User: One lysine on this target, a bacterial MerR family transcriptional regulator, meets two aspartates and a tyrosine from a 94-residue minibinder.

The target is: MKVGELARRSGVTAETVRHYTDKGLLRPERDSANGYQLYPEQDIGRVRFIRRAKQLGFTLSEIGRLLGYAERGTSPCPEVRDLVQARIVENRRRLQALTALQLRLEQALNVWRALPDKVPDGDSICHLIETVTEISDEGVDLGVTPRF

The starting binder is: GPEEALARARQRAEDLFELVEDGAIYDPTLGVAFRTLLRRGSPSYTILTTAAERLARAVERLEAEGLHDRAEDVQDVYDLARSAIREEEEALAQ

A model of the two together, with the target as the first chain:
Amino acid sequence: MKVGELARRSGVTAETVRHYTDKGLLRPERDSANGYQLYPEQDIGRVRFIRRAKQLGFTLSEIGRLLGYAERGTSPCPEVRDLVQARIVENRRRLQALTALQLRLEQALNVWRALPDKVPDGDSICHLIETVTEISDEGVDLGVTPRF
Amino acid sequence: GPEEALARARQRAEDLFELVEDGAIYDPTLGVAFRTLLRRGSPSYTILTTAAERLARAVERLEAEGLHDRAEDVQDVYDLARSAIREEEEALAQ
Repeated sequence: MKVGELARRSGVTAETVRHYTDKGLLRPERDSANGYQLYPEQDIGRVRFIRRAKQLGFTLSEIGRLLGYAERGTSPCPEVRDLVQARIVENRRRLQALTALQLRLEQALNVWRALPDKVPDGDSICHLIETVTEISDEGVDLGVTPRF
Repeated sequence: GPEEALARARQRAEDLFELVEDGAIYDPTLGVAFRTLLRRGSPSYTILTTAAERLARAVERLEAEGLHDRAEDVQDVYDLARSAIREEEEALAQ
């Protein structure tokens, strides 16, 4: 079937089908008579799979690996469970880090409102920032930002 | 003709909205802005230019966090959005 029919039958746009083709997730064959890209019937299910996995936050690289299980006749289910578990743990860690940063900023600002302005000198650039470790020693490691 | 070229450019832009939603998984503020513009019936050009700005920022954040596979996925959508924006600009210039 051509790109437009695959898109219609799988419930996505033609641009989405072209994108998946360009990324190597779909491998249509060219019709020798007219040069059109032709997708097999099985690609309807393949597009639906890619779409759903993408909506769960899987990368196209991870999806390509999962599609390889179908080609080998092995179950992707154990790896899918492992990837989802890893995403949940990673997302929980990121949410915790953002929450900790927000609390540190709120605490720092409460302290800083009570401090007088100070002009930088040879020992200090900004005395507010330089007091952070004295007011925010909760011990939460922020994975992507420096500790306050 | 020119009208047909503009209609094709707008249809391509609308077809990309699905991929923009996928990018919104990595940037919730993109999702809110995008859906607001859709609800208003904003022109496809406005929707994609707003999306491109937020996709570019999302790439920067994901790269800074070391999430390179996610950043690549978002970068691909940004490149497609930029291409569709240029196509609509060219059609409008006719």

How does the interface fit around that lysine?

Reply: That is target Lys54, which forms salt bridges with binder Asp22 and Asp73 and a hydrogen bond with binder Tyr26. The binder's first and fourth helices supply most of the contacts, often setting acidic side chains against the target's lysines and arginines. Every structure and every change in binding here comes from prediction, not measurement.

User: The first step is R70Q. Binder Arg70, in helix 4, pairs with target Glu90 and rests against Arg87, close to the like charges of both Arg87 and Arg94. Would the replacement be a predicted gain or loss for binding?

Reply: A large predicted loss. The variant has no reliable placement on the target, so its contacts cannot be read. Losing the Glu90 salt bridge may matter, at least in this starting sequence, which remains the running best.

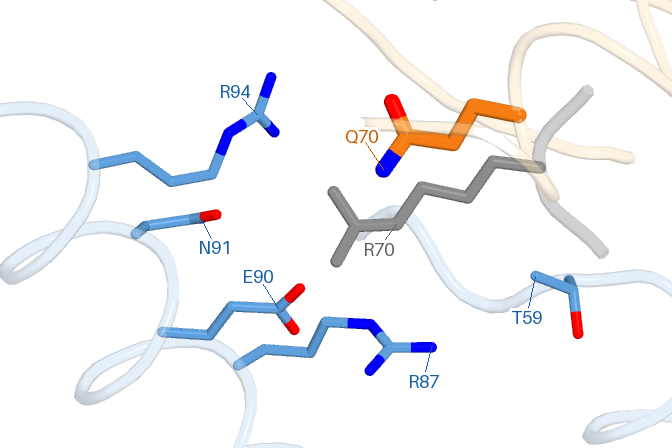
R70Q laid onto the earlier pose, with the old side chain gray, the new one orange, and target Thr59, Arg87, Glu90, Asn91 and Arg94 blue. The close-ups each come from a single predicted structure, whose polar contacts are dashed; the text counts only contacts that most of the models share.

User: Besides pairing with Lys54, binder Asp73 touches target Thr59 and Leu60 and hydrogen-bonds to the Leu60 backbone. Is D73Y bad news for binding?

Reply: Yes, the prediction is very bad news, and no convincing complex emerges. A small carboxylate can serve both a lysine and a backbone amide, a double job for which tyrosine, neutral and bulky, is probably unsuited.

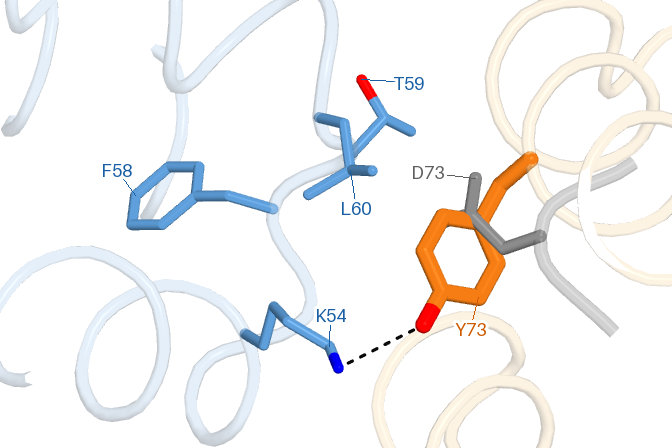
D73Y beside target Lys54, Phe58, Thr59 and Leu60.

User: Binder Glu65, in helix 3, forms a salt bridge with target Arg94, and binder Glu72, in helix 4, with target Lys23. Does the E65H and E72Q variant represent an improvement?

Reply: No, a severe regression in predicted binding, with the binder's position left uncertain. Removing two negative charges opposite basic residues is a plausible cause, but this step cannot separate their effects.

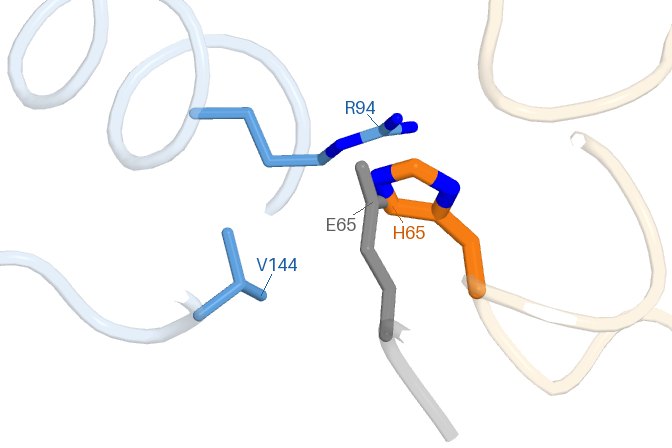
E65H laid onto the earlier pose, with target Arg94 and Val144.

User: In helix 1, binder Asp15 lies against target Thr13 and Glu15, and its backbone hydrogen-bonds to Thr13. Would D15G be a gain or a loss?

Reply: A predicted gain, and D15G enters the running best. Glycine keeps only the backbone hydrogen bond. Binder Arg12 also loses its salt bridge to target Glu15, and binder Ile25 its contact with target Gln55. Relieving crowding or repulsion beside the acidic Glu15 may outweigh those losses.

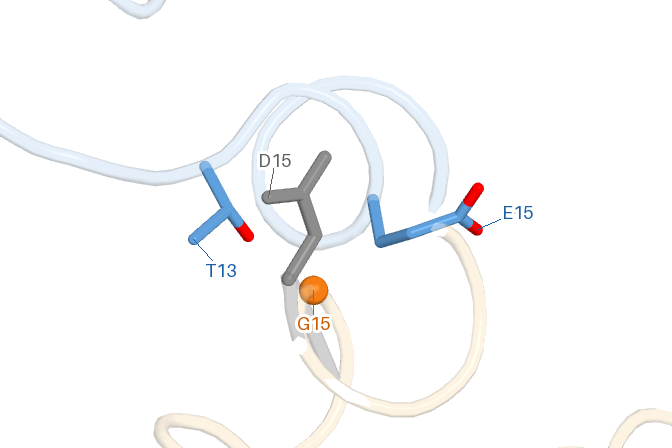
D15G beside target Thr13 and Glu15.

User: The next step adds E63R and R70Q. Binder Glu63, in helix 3, has no lasting target contact, while Arg70 has its earlier neighbors plus target Thr59. Is this pair bad news?

Reply: No, neither good nor bad in the prediction, so it is not kept. Arg63 finds no partner, Gln70 touches only Thr59, and binder Leu67 now meets target Glu90. Shedding the repulsion between arginines may offset the lost salt bridge here.

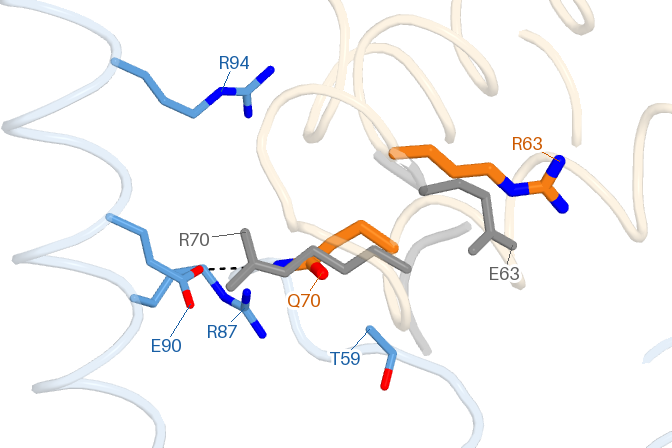
R70Q and E63R, with target Thr59, Arg87, Glu90 and Arg94.

User: Binder Ala84, in helix 4, does not consistently touch the target. Does A84I improve binding?

Reply: No; predicted binding is neither better nor worse. Isoleucine also fails to engage, so its extra hydrophobic surface probably goes unused. Elsewhere, binder Arg12 regains its salt bridge with target Glu15, while binder Leu80 leaves target His19.

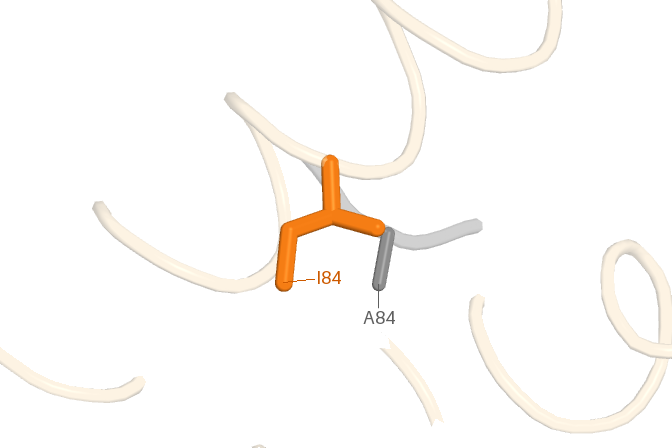
A84I, with no target residue near enough to draw.

User: What about R70Q alone on the running best, where Arg70 pairs with target Glu90, touches Thr59 and Arg87, and lies near Arg94? A gain or a loss?

Reply: Neither one, as computed. Gln70 retains just Thr59, while binder Leu67 picks up target Glu90 and binder Ile25 picks up target Gln55. The same replacement is very costly in the starting design, so D15G appears to make the interface more tolerant. Arg70 stays.

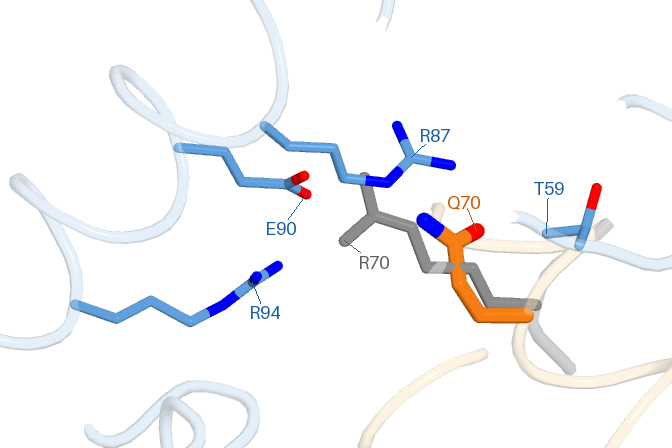
R70Q beside target Thr59, Arg87, Glu90 and Arg94.

User: Binder Ser83, in helix 4, has no regular partner on the target. Is S83D bad news?

Reply: No, it is expected to be neither good nor bad. Aspartate has no partner either, which suggests that extra negative charge does little unless it reaches a basic residue.

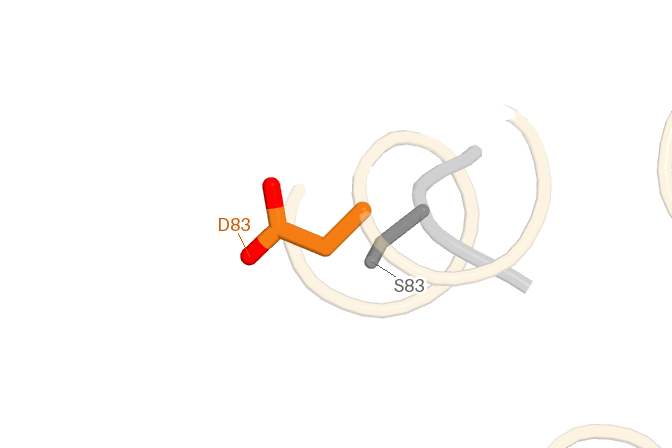
S83D, with no target residue close enough to show.

User: Binder Asp76, also in helix 4, sits against target His19 and Lys23 and forms a salt bridge with the lysine. Does D76Y represent an improvement?

Reply: No, a major regression in predicted binding. Tyrosine touches both residues but loses the salt bridge. Binder Glu18 gains one with target Arg51, and Ile25 meets target Gln55, without rescuing the design. The charge opposite Lys23 seems to matter more than contact alone.

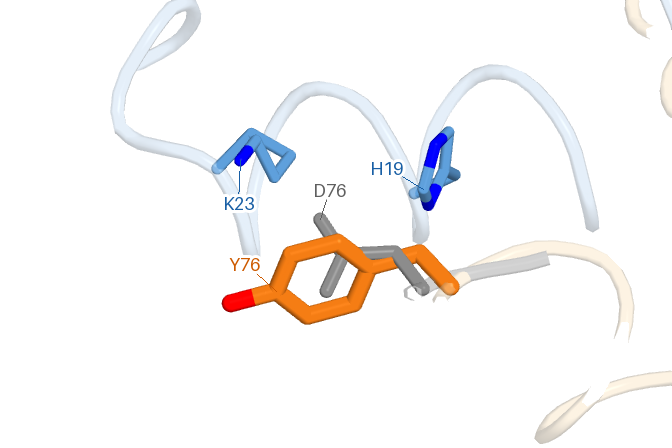
D76Y beside target His19 and Lys23.

User: Binder Glu72 pairs with that same lysine. Would E72W be a gain or a loss?

Reply: A heavy predicted loss. Tryptophan gives up the salt bridge and makes no lasting contact in return. Together with D76Y, this suggests that target Lys23 is best served by both carboxylates.

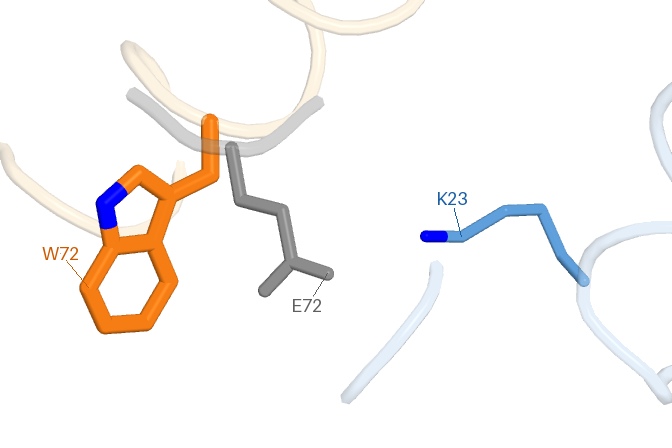
E72W beside target Lys23.

User: The binder's own Glu90, late in helix 4, makes no sustained target contact. Is E90R bad news?

Reply: No, neither good nor bad for modelled binding. Binder Ile25 regains target Gln55, but the arginine stays unengaged, probably too far away for the charge reversal to matter.

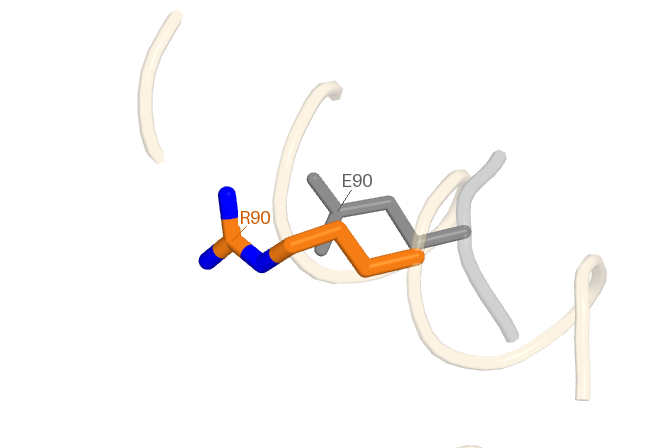
Binder E90R, with no target residue within drawing range.

User: Binder Thr29, in helix 2, and Ser42, in a loop, both lack stable target contacts. Does the T29E and S42L variant represent an improvement?

Reply: Yes, a predicted improvement, and both replacements join D15G in the running best. Neither new side chain engages the target, although binder Ile25 returns to target Gln55. That contact also appears in steps that bring no benefit, so the contacts do not explain the gain, and neither replacement can be credited alone.

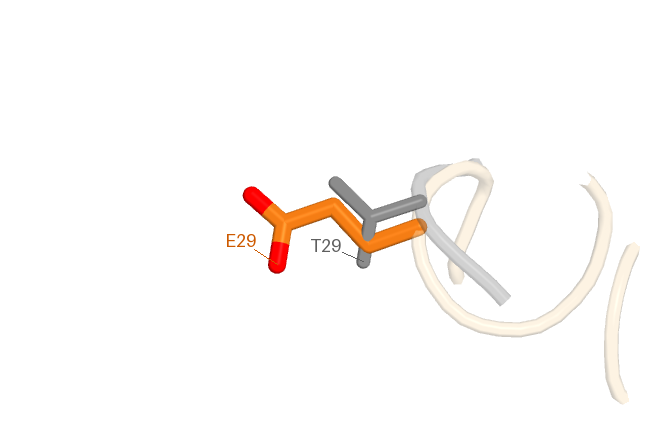
T29E, with no target residue near enough to draw.

User: Binder Thr49, in helix 3, and Val74, in helix 4, likewise have no steady partners on the target. Would T49R with V74T be a gain or a loss?

Reply: A predicted loss. The new residues also stay off the target, so contacts offer no explanation. One possibility is that either replacement disturbs the binder's own fold.

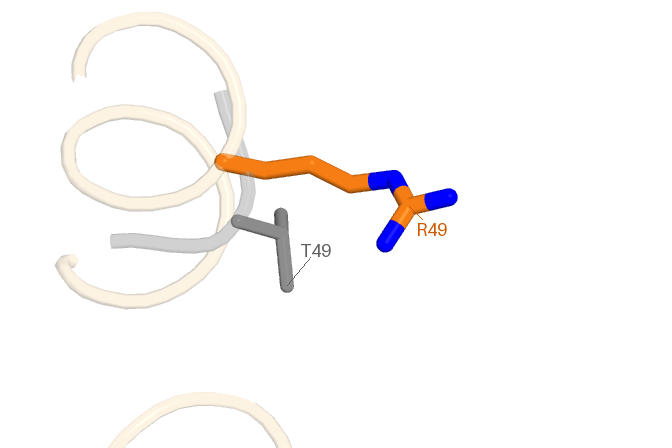
T49R, with no target residue close enough to show.

User: Binder Val32, in helix 2, is not a regular part of the interface. Is V32I bad news?

Reply: No, the predicted effect is neither good nor bad. Isoleucine makes no lasting target contact, and one extra carbon on a similar branched side chain is probably easy to accommodate. Val32 is retained.

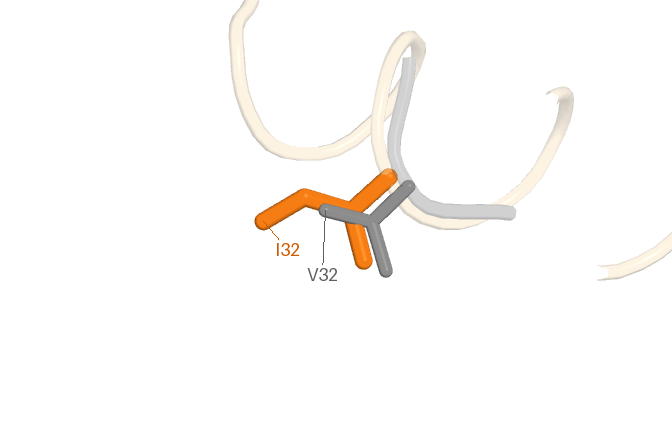
V32I, with no target residue within drawing range.

User: Binder Leu16, in helix 1, leans on target Glu15, and binder Arg70 still pairs with target Glu90 near Arg87 and Arg94. Does L16A with R70Q improve binding?

Reply: No, a steep predicted regression, with no dependable bound arrangement. Since R70Q is tolerated alongside D15G, suspicion falls on the lost leucine packing. However, L16A is not tested alone, and the effect of R70Q varies with the surrounding sequence.

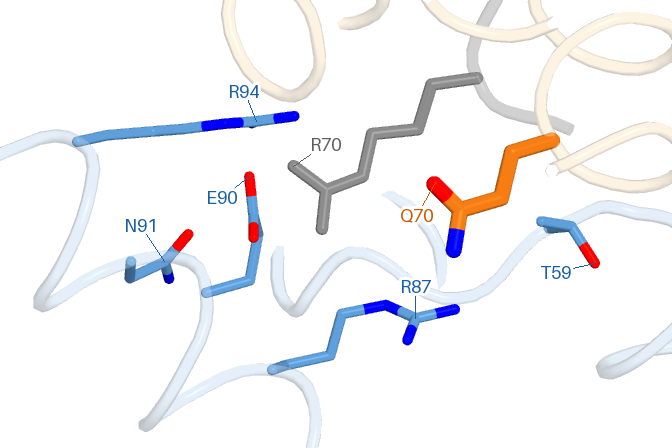
R70Q with target Thr59, Arg87, Glu90, Asn91 and Arg94.

User: Binder Gly15 hydrogen-bonds through its backbone to target Thr13. Would G15L be a gain or a loss?

Reply: A large predicted loss, and the binder cannot be placed with confidence. Glycine outperforms both acidic aspartate and neutral leucine, so removing charge is not sufficient. The helix probably approaches the target too closely here to fit a bulky side chain.

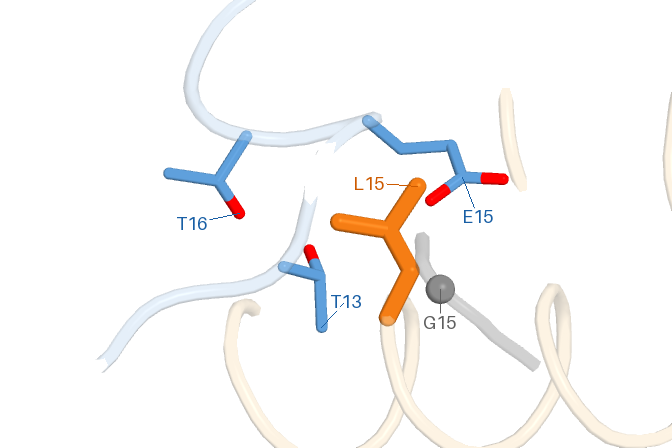
G15L beside target Thr13, Glu15 and Thr16.

User: Binder Leu19, in helix 1, rests on target Thr16 and His19, while binder Glu65 pairs with target Arg94. Is L19V with E65W bad news?

Reply: Yes, bad news for predicted binding. Val19 keeps both neighbors and adds target Glu15. Trp65 lies against target Arg93, Arg94 and Ala97, with a backbone hydrogen bond to Arg93, and some contacts form elsewhere. But the salt bridges of binder Glu65 and Glu72 disappear, along with Tyr26's hydrogen bond to target Gly57 and Asp76's contact with target His19. The added packing apparently does not repay those losses, though either replacement could be responsible.

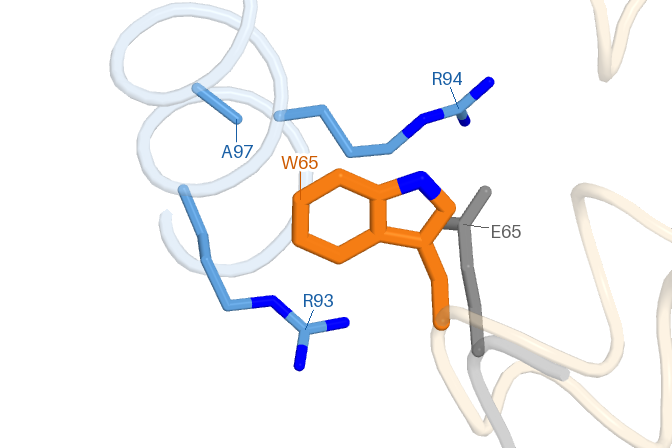
E65W beside target Arg93, Arg94 and Ala97.

User: Which design is best overall?

Reply: The one carrying D15G, T29E and S42L. It is predicted to bind far better than the start, and its interface is modelled with confidence.

Its sequence is: GPEEALARARQRAEGLFELVEDGAIYDPELGVAFRTLLRRGLPSYTILTTAAERLARAVERLEAEGLHDRAEDVQDVYDLARSAIREEEEALAQ

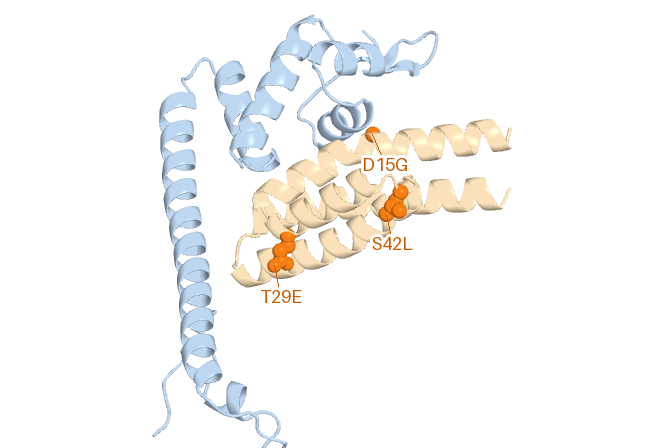
The whole final complex, with the target pale blue, the binder pale orange, and the side chains that differ from the start as orange spheres.

User: What does this target want from a binder?

Reply: The predictions favor acidic side chains placed directly opposite its basic ones: binder Glu72 and Asp76 at target Lys23, and binder Asp73 at target Lys54 and the Leu60 backbone. An aromatic replacement at any of the three is very costly. Binder Asp22 at target Arg51 and binder Glu65 at target Arg94 fit the pattern, although neither is changed alone.

Along helix 1, they favor glycine at binder position 15, close to target Thr13. Binder Leu16 and Leu19 supply hydrophobic packing and seem worth keeping, though that evidence comes from paired replacements. Binder Glu18 hydrogen-bonds to target Thr13 and Thr16, and binder Tyr26 to target Lys54 and the backbone of Gly57 and Phe58, but their importance is untested.

Arginine is the safer choice at binder position 70, where glutamine is at best neutral. Glu29 and Leu42 are favored as a pair for unclear reasons, while the other changes away from the interface bring no benefit. Above all, the predictions argue against adding bulk at position 15 or trading the salt bridges to the target's lysines for aromatic packing.